# Fitting a minibinder to an SRPBCC family protein

A phenylalanine projects from the C-terminal helix of an SRPBCC family protein, with an arginine and two lysines close by. It marks one end of a site that runs along the helix and takes in the neighbouring N-terminal strand. This protein is the target, and the binder is a helical miniprotein of 94 residues.

Target sequence: MYSIEQINYIKAPAATIYKALTTAEGLGQVWTRKLEVKPELGFVNVFDFDEGYLTKMEVTDLQANTLVSWKCVASDQEWVGTGISFELSEEEKATTVLLKHHDWRELTDYYRWCSYNWAMFLFRLKKYTESLN

Starting binder sequence: DKKKEKRKELLEEMLEFFKEKGFFDKKQQEDFKEMINDPDDDESNFMNFLQMFFQFVKSSNDEDFEDYLKKLENNEDLLDDKQKDLLKKIIKKQ

The predicted pose of the binder on its target:
Amino acid sequence: MYSIEQINYIKAPAATIYKALTTAEGLGQVWTRKLEVKPELGFVNVFDFDEGYLTKMEVTDLQANTLVSWKCVASDQEWVGTGISFELSEEEKATTVLLKHHDWRELTDYYRWCSYNWAMFLFRLKKYTESLN
Amino acid sequence: DKKKEKRKELLEEMLEFFKEKGFFDKKQQEDFKEMINDPDDDESNFMNFLQMFFQFVKSSNDEDFEDYLKKLENNEDLLDDKQKDLLKKIIKKQ
């Protein structure tokens, strides 16, 4: 199994970042405005990227200010069955955010394209959450 | 800052490289330019996209990407110690 793994160093409290990753308001600013999101274990988050299908991500783990985990239950064929996690490690002046998109079956052009999109996601997350300080 | 200008230059070269390979549509190009021109850049944008490029290259058989990767590796001194440590944790699986 293959994983996309990316780290960013965000000058914001872990609580601010956790809220951005678990609420419709935060994900609406960072990812897509067409969504339905709740910070509840077992809830199926829905995201619409205007591609003719919905991306549905079941919330599988929530650890306050330290971990958010989703499992893809519907999307593009290559995403179904993959998992996404955000691990937050707060330090003195910043929080380290480790993004993992794991359980990819193959290293495809779409996998590489998503590596880029996750880098842009982390950039937007950084801009948004640092603006709230 | 000379290091900030060098990082911006390398990111601009990365954007042009992806454009030549046909990977970015117009929206993606605009998004990348927005990131390159971020007035609040604190080196982590460069680190973030360098990590992405490493994963892109390692998952690819395209020699042009490998040549560009070598150019980026020769500029790791543009990272602070914290950023170098974080990057090593991602690559350490090797």

That phenylalanine, the target's Phe123, is surrounded by Met35, Asp38, Asn45 and Phe49 of the starting binder. Further along, the target's Tyr116 meets the binder's Phe24, Gln28, Phe32 and Met52. Binder helix 3 touches both the helix and the strand, while acidic residues in and after helix 2 pair with the target's Arg124, Lys126 and Lys127. Throughout, residues numbered from 23 to 88 belong to the binder, and all others to the target.

Every structure here is a prediction, and every change in binding is computed from such structures rather than measured. Each mutant is compared with the parent sequence, meaning the best design so far.

## 1. Ser44 and Asn48

Tyrosine in place of Ser44, together with phenylalanine in place of Asn48, is predicted to weaken binding greatly. In the parent sequence, both helix 3 residues make hydrogen bonds to the target: Ser44 to Asn8, and Asn48 to the backbone of Ala119. The mutant cannot be placed reliably on the target. Aromatic rings may be too bulky here, although neither replacement can be blamed individually.

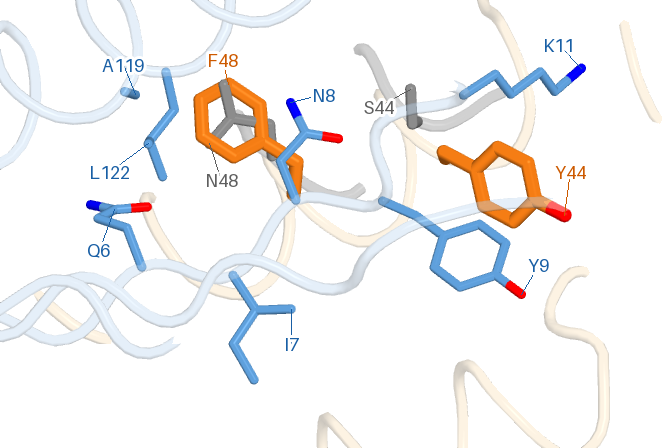
Tyrosine in place of Ser44 and phenylalanine in place of Asn48, with old side chains gray, new ones orange, and target residues, including Asn8, Ala119 and Leu122, blue. Here and below, any dashes link polar atoms that lie close in one sampled model; the text follows the consensus of the predictions, so the two can differ.

## 2. Ser59

Glycine in place of Ser59 is predicted to strengthen binding. At the end of helix 3, serine lies against the target's Leu107, Tyr111 and Arg112 and hydrogen-bonds to the arginine, whereas glycine only grazes Leu107 and Arg112. Elsewhere, the binder's Asp31 gains contact with Met120, and Gln51 loses its hydrogen bond to the backbone of Ile7. These contacts do not readily explain the gain. The mutant becomes the parent sequence.

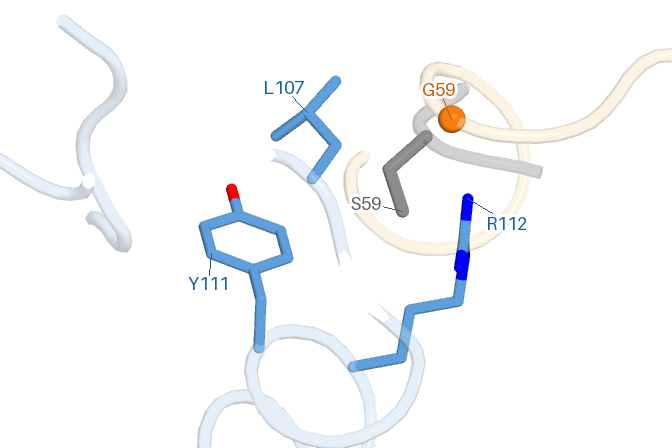
Glycine in place of Ser59, beside the target's Leu107, Tyr111 and Arg112.

## 3. Phe24 and Lys88

With isoleucine in place of Phe24 and asparagine in place of Lys88, predicted binding is much weaker, and no dependable complex emerges. Phe24, in a loop, rests on the target's Tyr116, while Lys88 in helix 5 has no lasting target contact. Loss of the aromatic pairing is the likelier cause, but the replacements are not tested separately.

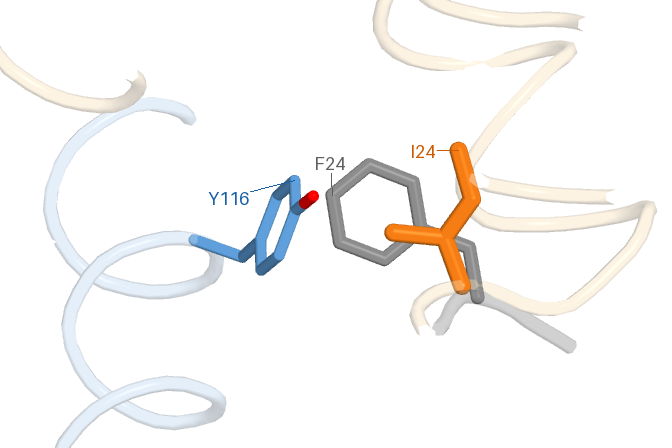
Isoleucine in place of Phe24, beside the target's Tyr116.

## 4. Gln55 and Phe56

Aspartate in place of Gln55 and methionine in place of Phe56 are together predicted to weaken binding. From helix 3, Gln55 lies along the target's Ile4 and Glu5 and hydrogen-bonds to the Glu5 backbone. Aspartate hardly reaches this strand; it is shorter and has no amide to donate a hydrogen bond. Methionine keeps the contact that Phe56 makes with Arg112, though without a flat ring. Either change could contribute.

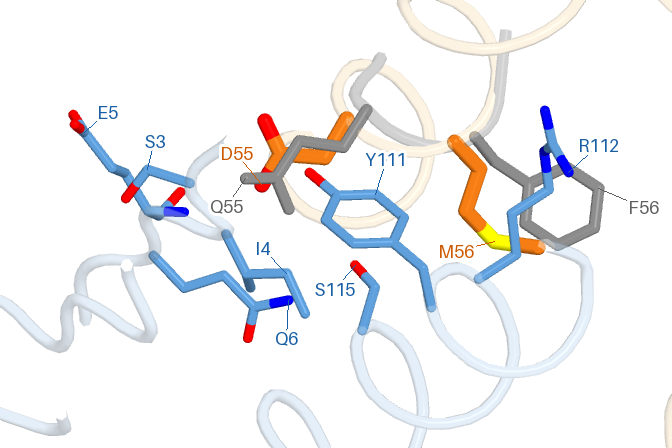
Aspartate in place of Gln55 and methionine in place of Phe56, with the target's Ile4, Glu5 and Arg112.

## 5. Met47 and Lys58

This mutant has valine in place of Met47 and methionine in place of Lys58, and the pair is predicted to strengthen binding. Neither original helix 3 residue touches the target consistently. Valine now sits against the target's Tyr9, and methionine brushes Leu107 and Tyr111. The binder's Gln51 also meets Gln6 and its Lys82 pairs with Glu5, while Gln28 loses its hold on Tyr116. Added nonpolar contact may explain the gain, though the credit cannot be divided. Both replacements join Gly59 in the parent sequence.

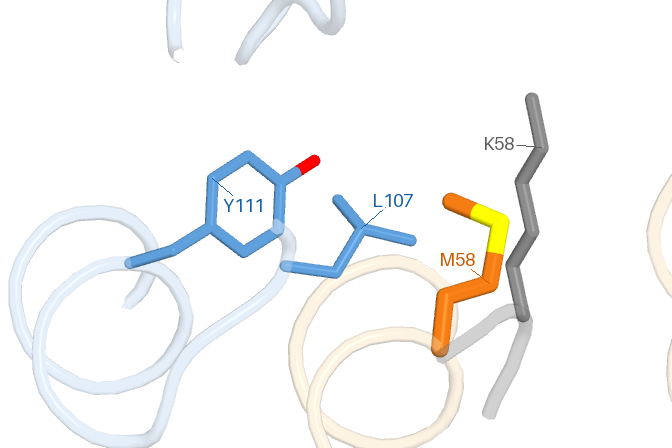
Methionine in place of Lys58, near the target's Leu107 and Tyr111.

## 6. Asn48 and Phe56

Combining leucine in place of Asn48 with isoleucine in place of Phe56 is predicted to weaken binding sharply. Leucine spreads over the target's Ala119, Leu122 and Phe123 but gives up the hydrogen bond to the Ala119 backbone. Isoleucine touches Arg112 but misses Trp113, which Phe56 reaches in the parent sequence. The binder's Phe23 and Phe24 also leave that tryptophan, so the cost may arise in two separate regions.

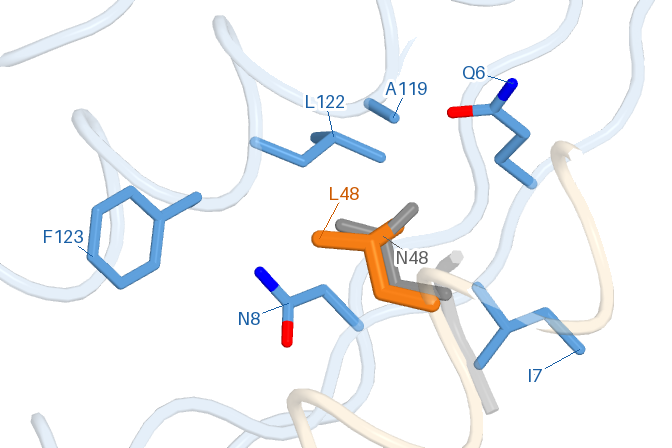
Leucine in place of Asn48, with the target's Ala119, Leu122 and Phe123.

## 7. Asn48 and Gln55

Predicted binding weakens with leucine in place of Asn48 and tyrosine in place of Gln55. Leucine again covers the target's Ala119, Leu122 and Phe123, and tyrosine lies on Ile4 and Glu5. Each trades a hydrogen bond to the target backbone for packing, and together these appear to be a poor exchange.

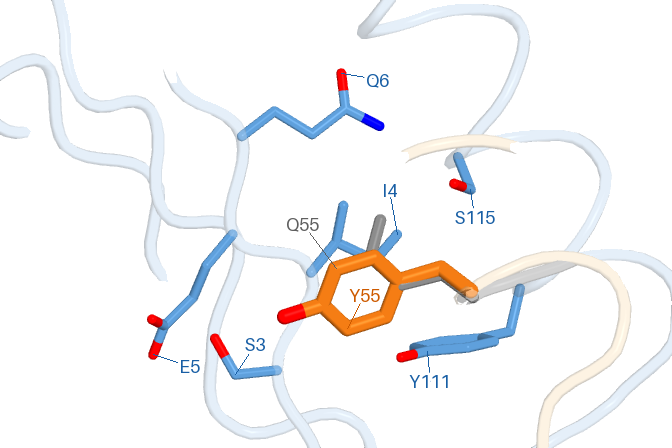
Tyrosine in place of Gln55, beside the target's Ile4, Glu5 and Gln6.

## 8. Phe56

On its own, isoleucine in place of Phe56 is predicted to weaken binding. Contact with the target's Arg112 survives, but both position 56 and the binder's Phe23 lose Trp113. Renewed contact between Gln28 and Tyr116 does not make up the difference. A short, branched side chain probably cannot span the arginine and the tryptophan as a phenyl ring does.

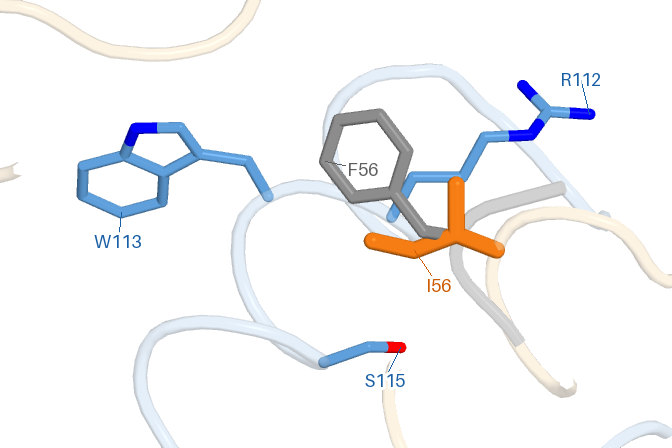
Isoleucine in place of Phe56, with the target's Arg112, Trp113 and Ser115.

## 9. Asn48

Leucine in place of Asn48, as a single replacement, is predicted to weaken binding. It keeps contact with the target's Ala119 and adds Gln6, Leu122 and Phe123, yet its side chain cannot hydrogen-bond to the backbone. Nearby, Ser44 loses its hydrogen bond to Tyr9, and Val47 loses its packing there. The small amide seems to seat helix 3 better than extra hydrophobic surface does. Mutants 8 and 9 each cost less than their combination in mutant 6, suggesting that the penalties accumulate.

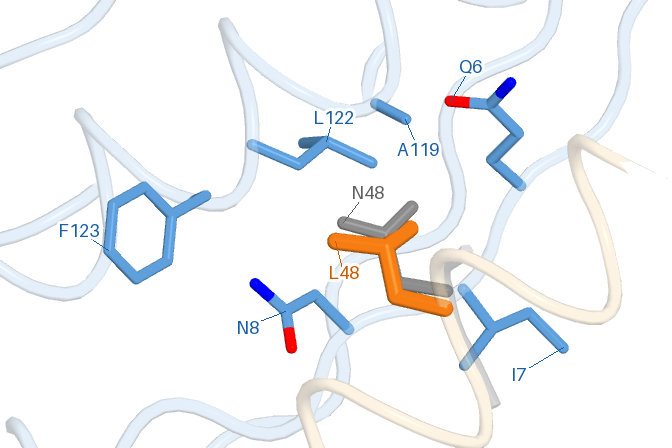
Leucine in place of Asn48, among the target's Gln6, Ala119, Leu122 and Phe123.

## 10. Ser60

With alanine in place of Ser60, binding is predicted to weaken. In the loop after helix 3, either residue only skims the target's Arg112, and the binder's Gln28 gains a backbone hydrogen bond to Tyr116. The contacts leave this loss unexplained.

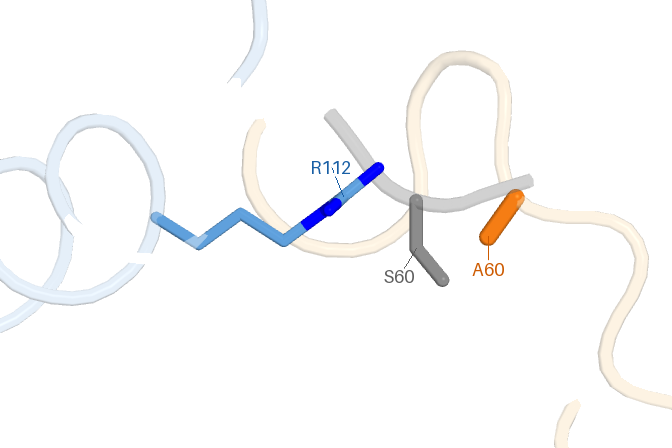
Alanine in place of Ser60 near the target's Arg112, with the old binder superimposed on the new pose.

## 11. Val47

Leucine in place of Val47 is predicted to weaken binding. Valine rests on the target's Tyr9, but leucine finds no consistent partner, and the binder's Gln51 and Lys82 lose their contacts with Gln6 and Glu5. Methionine at this position also fails to engage Tyr9, which suggests that valine's compact shape matters more than hydrophobicity alone.

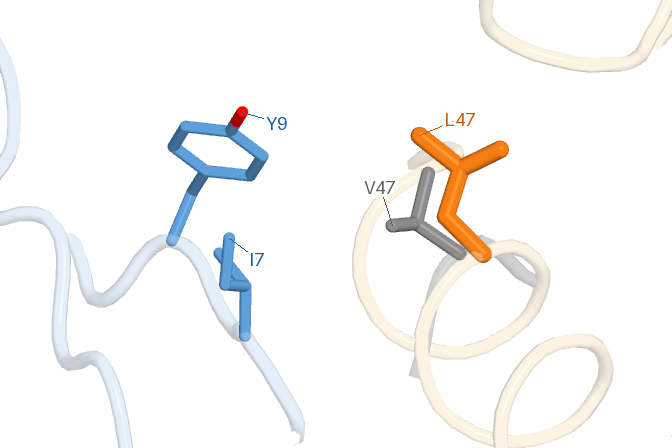
Leucine in place of Val47, near the target's Ile7 and Tyr9.

## 12. Glu34 and Gln55

Aspartate in place of Glu34, paired with phenylalanine in place of Gln55, is predicted to weaken binding severely. In the parent sequence, Glu34 of helix 2 touches the target's Phe123 and forms a salt bridge with Arg124, while Gln55 bonds to the Glu5 backbone. The mutant's position is too uncertain for its contacts to be read. The shorter acid, the bulky ring or both could be responsible.

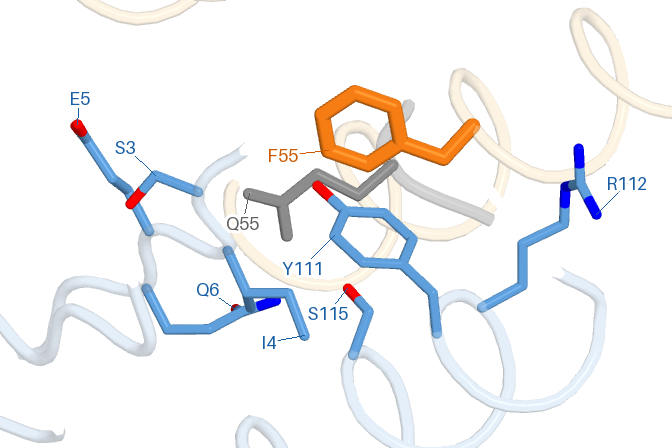
Phenylalanine in place of Gln55, with the target's Ile4, Glu5 and Ser115.

## 13. Phe56

Putting aspartate in place of Phe56 brings a large loss of predicted binding. The aspartate forms a salt bridge with the target's Arg112 and a hydrogen bond to Tyr116, but Trp113 loses its contacts with binder positions 23, 24 and 56. Matching the arginine's charge apparently cannot repay the breakup of this aromatic cluster, perhaps partly because a carboxylate is costly to remove from water.

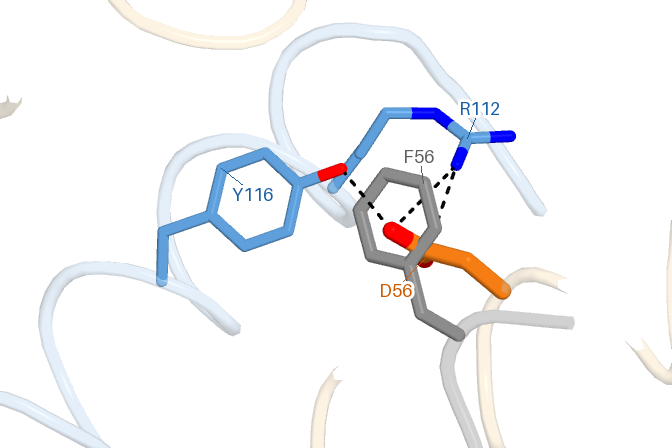
Aspartate in place of Phe56 beside the target's Arg112 and Tyr116, with the old binder superimposed on the new pose.

## 14. Asn45

Lysine in place of Asn45 is predicted to weaken binding greatly. Both residues reach the target's Phe123 from helix 3, but in the mutant Phe24 parts from Trp113, Asp31 from Met120 and Glu34 from Phe123. A long, positive side chain may be unwelcome near the target's Lys126 and its basic neighbours, shifting the binder as a result.

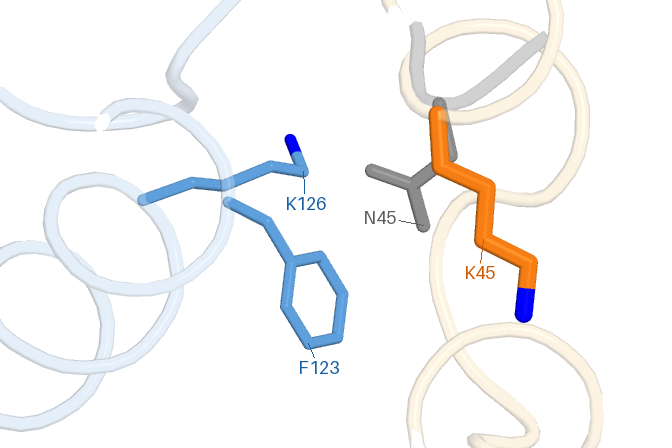
Lysine in place of Asn45, near the target's Phe123 and Lys126.

## 15. Phe49

Tyrosine in place of Phe49 adds a hydroxyl group and is predicted to weaken binding sharply. From helix 3, phenylalanine nestles among the target's Tyr116, Ala119, Met120 and Phe123. Tyrosine retains only Ala119, and the binder's Phe23 and Phe24 come off Trp113. This hydrophobic patch probably offers neither room nor a hydrogen-bond partner for the hydroxyl.

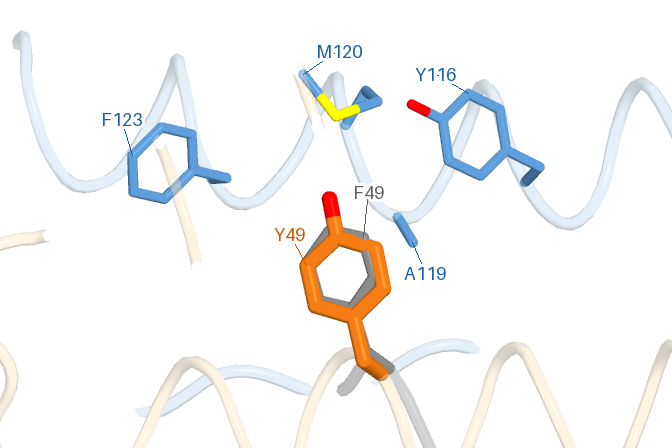
Tyrosine in place of Phe49, among the target's Tyr116, Ala119, Met120 and Phe123.

## 16. Gln28

With tryptophan in place of Gln28, modelled binding is far weaker. The helix 2 glutamine makes only glancing contact with the target's Trp113 and Tyr116. Tryptophan reaches Met120, but the salt bridges from Glu34 to Arg124 and from Lys82 to Glu5 disappear. Such widely spaced losses suggest that the large indole pushes the binder out of position.

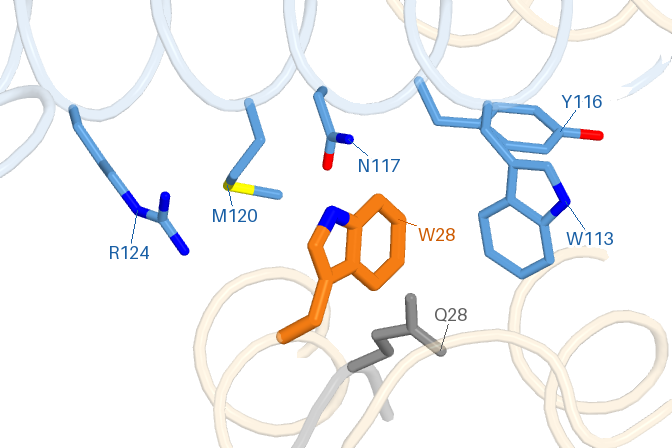
Tryptophan in place of Gln28, with the target's Trp113, Tyr116, Met120 and Arg124.

## 17. Gly59

Threonine in place of Gly59 is predicted to leave binding about the same. Where glycine merely brushes the target's Leu107, threonine meets Leu107, Tyr111 and Arg112 and hydrogen-bonds to the arginine, much as the original serine does. Lost salt bridges, from Asp41 to Lys126 and from Lys82 to Glu5, may offset these gains. The parent sequence keeps glycine.

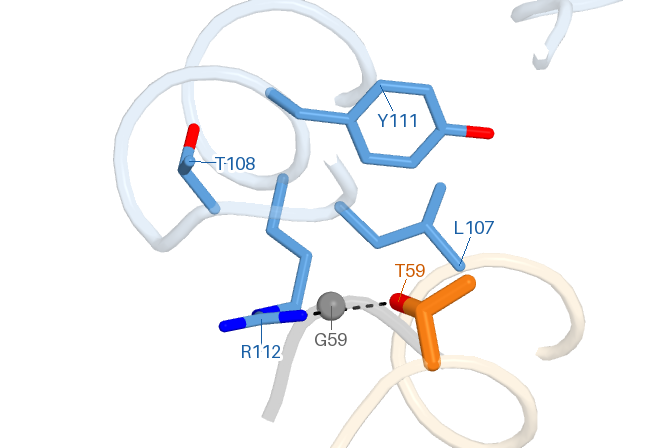
Threonine in place of Gly59, beside the target's Leu107, Tyr111 and Arg112.

## 18. Gln55 and Gly59

Leucine in place of Gln55 and alanine in place of Gly59 together make little difference to predicted binding. Leucine forfeits the hydrogen bond to the target's Glu5 but lies against Ile4, Gln6 and Ser115, while alanine fits against Leu107, Tyr111 and Arg112. The salt bridges from Asp41 and Lys82 are again lost. New packing may balance the missing polar contacts, and neither replacement is carried forward.

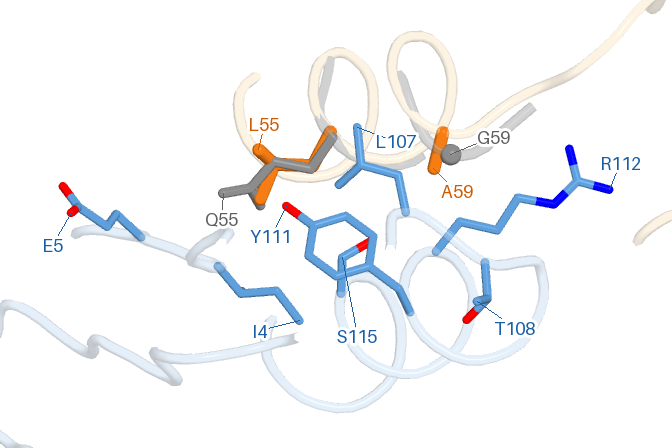
Leucine in place of Gln55 and alanine in place of Gly59, with the target's Ile4, Leu107, Tyr111, Arg112 and Ser115.

## The resulting design

The best design is mutant 5, with valine in place of Met47, methionine in place of Lys58 and glycine in place of Ser59. Its interface is modelled with confidence, and it is predicted to bind far more strongly than the starting binder.

Final binder sequence: DKKKEKRKELLEEMLEFFKEKGFFDKKQQEDFKEMINDPDDDESNFVNFLQMFFQFVMGSNDEDFEDYLKKLENNEDLLDDKQKDLLKKIIKKQ

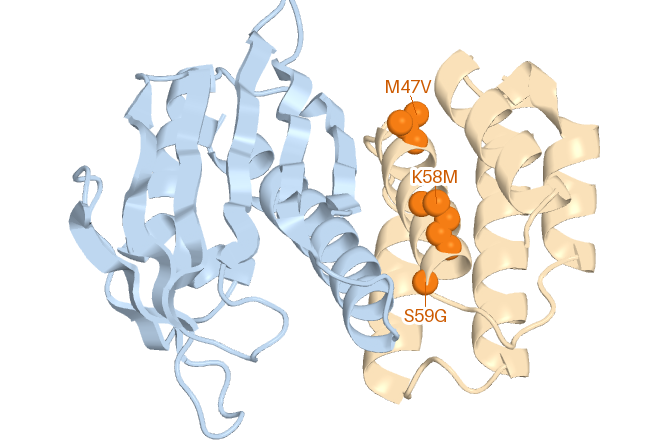
The whole final complex, with the target pale blue, the binder pale orange, and side chains that differ from the start as orange spheres.

## What this target wants from a binder

Along the target helix, the predictions favor phenylalanine. The binder's Phe49 covers the patch from Tyr116 to Phe123, while Phe56 spans Arg112 and Trp113, joined at the tryptophan by Phe23 and Phe24. Around the target's Arg124, Lys126 and Lys127, the favored design presents acidic side chains at positions 31, 34, 38, 40 and 41, with a neutral asparagine at 45.

Toward the strand, the predictions favor compact residues: asparagine at 48 to bond to the Ala119 backbone, and valine at 47 to meet Tyr9. Ser44 and Gln55 supply hydrogen bonds to the strand, although neither is varied alone, and leucine at 55 is tolerated alongside alanine at 59. At the end of helix 3, glycine is preferred to serine at 59, with threonine about equal to glycine, and serine is preferred to alanine at 60.

The predictions argue against a hydroxyl on the ring at 49, isoleucine or an acid at 56, lysine at 45, tryptophan at 28, and leucine at 47 or 48. Several of these replacements create a new contact while disturbing others, so each must be judged across the whole interface.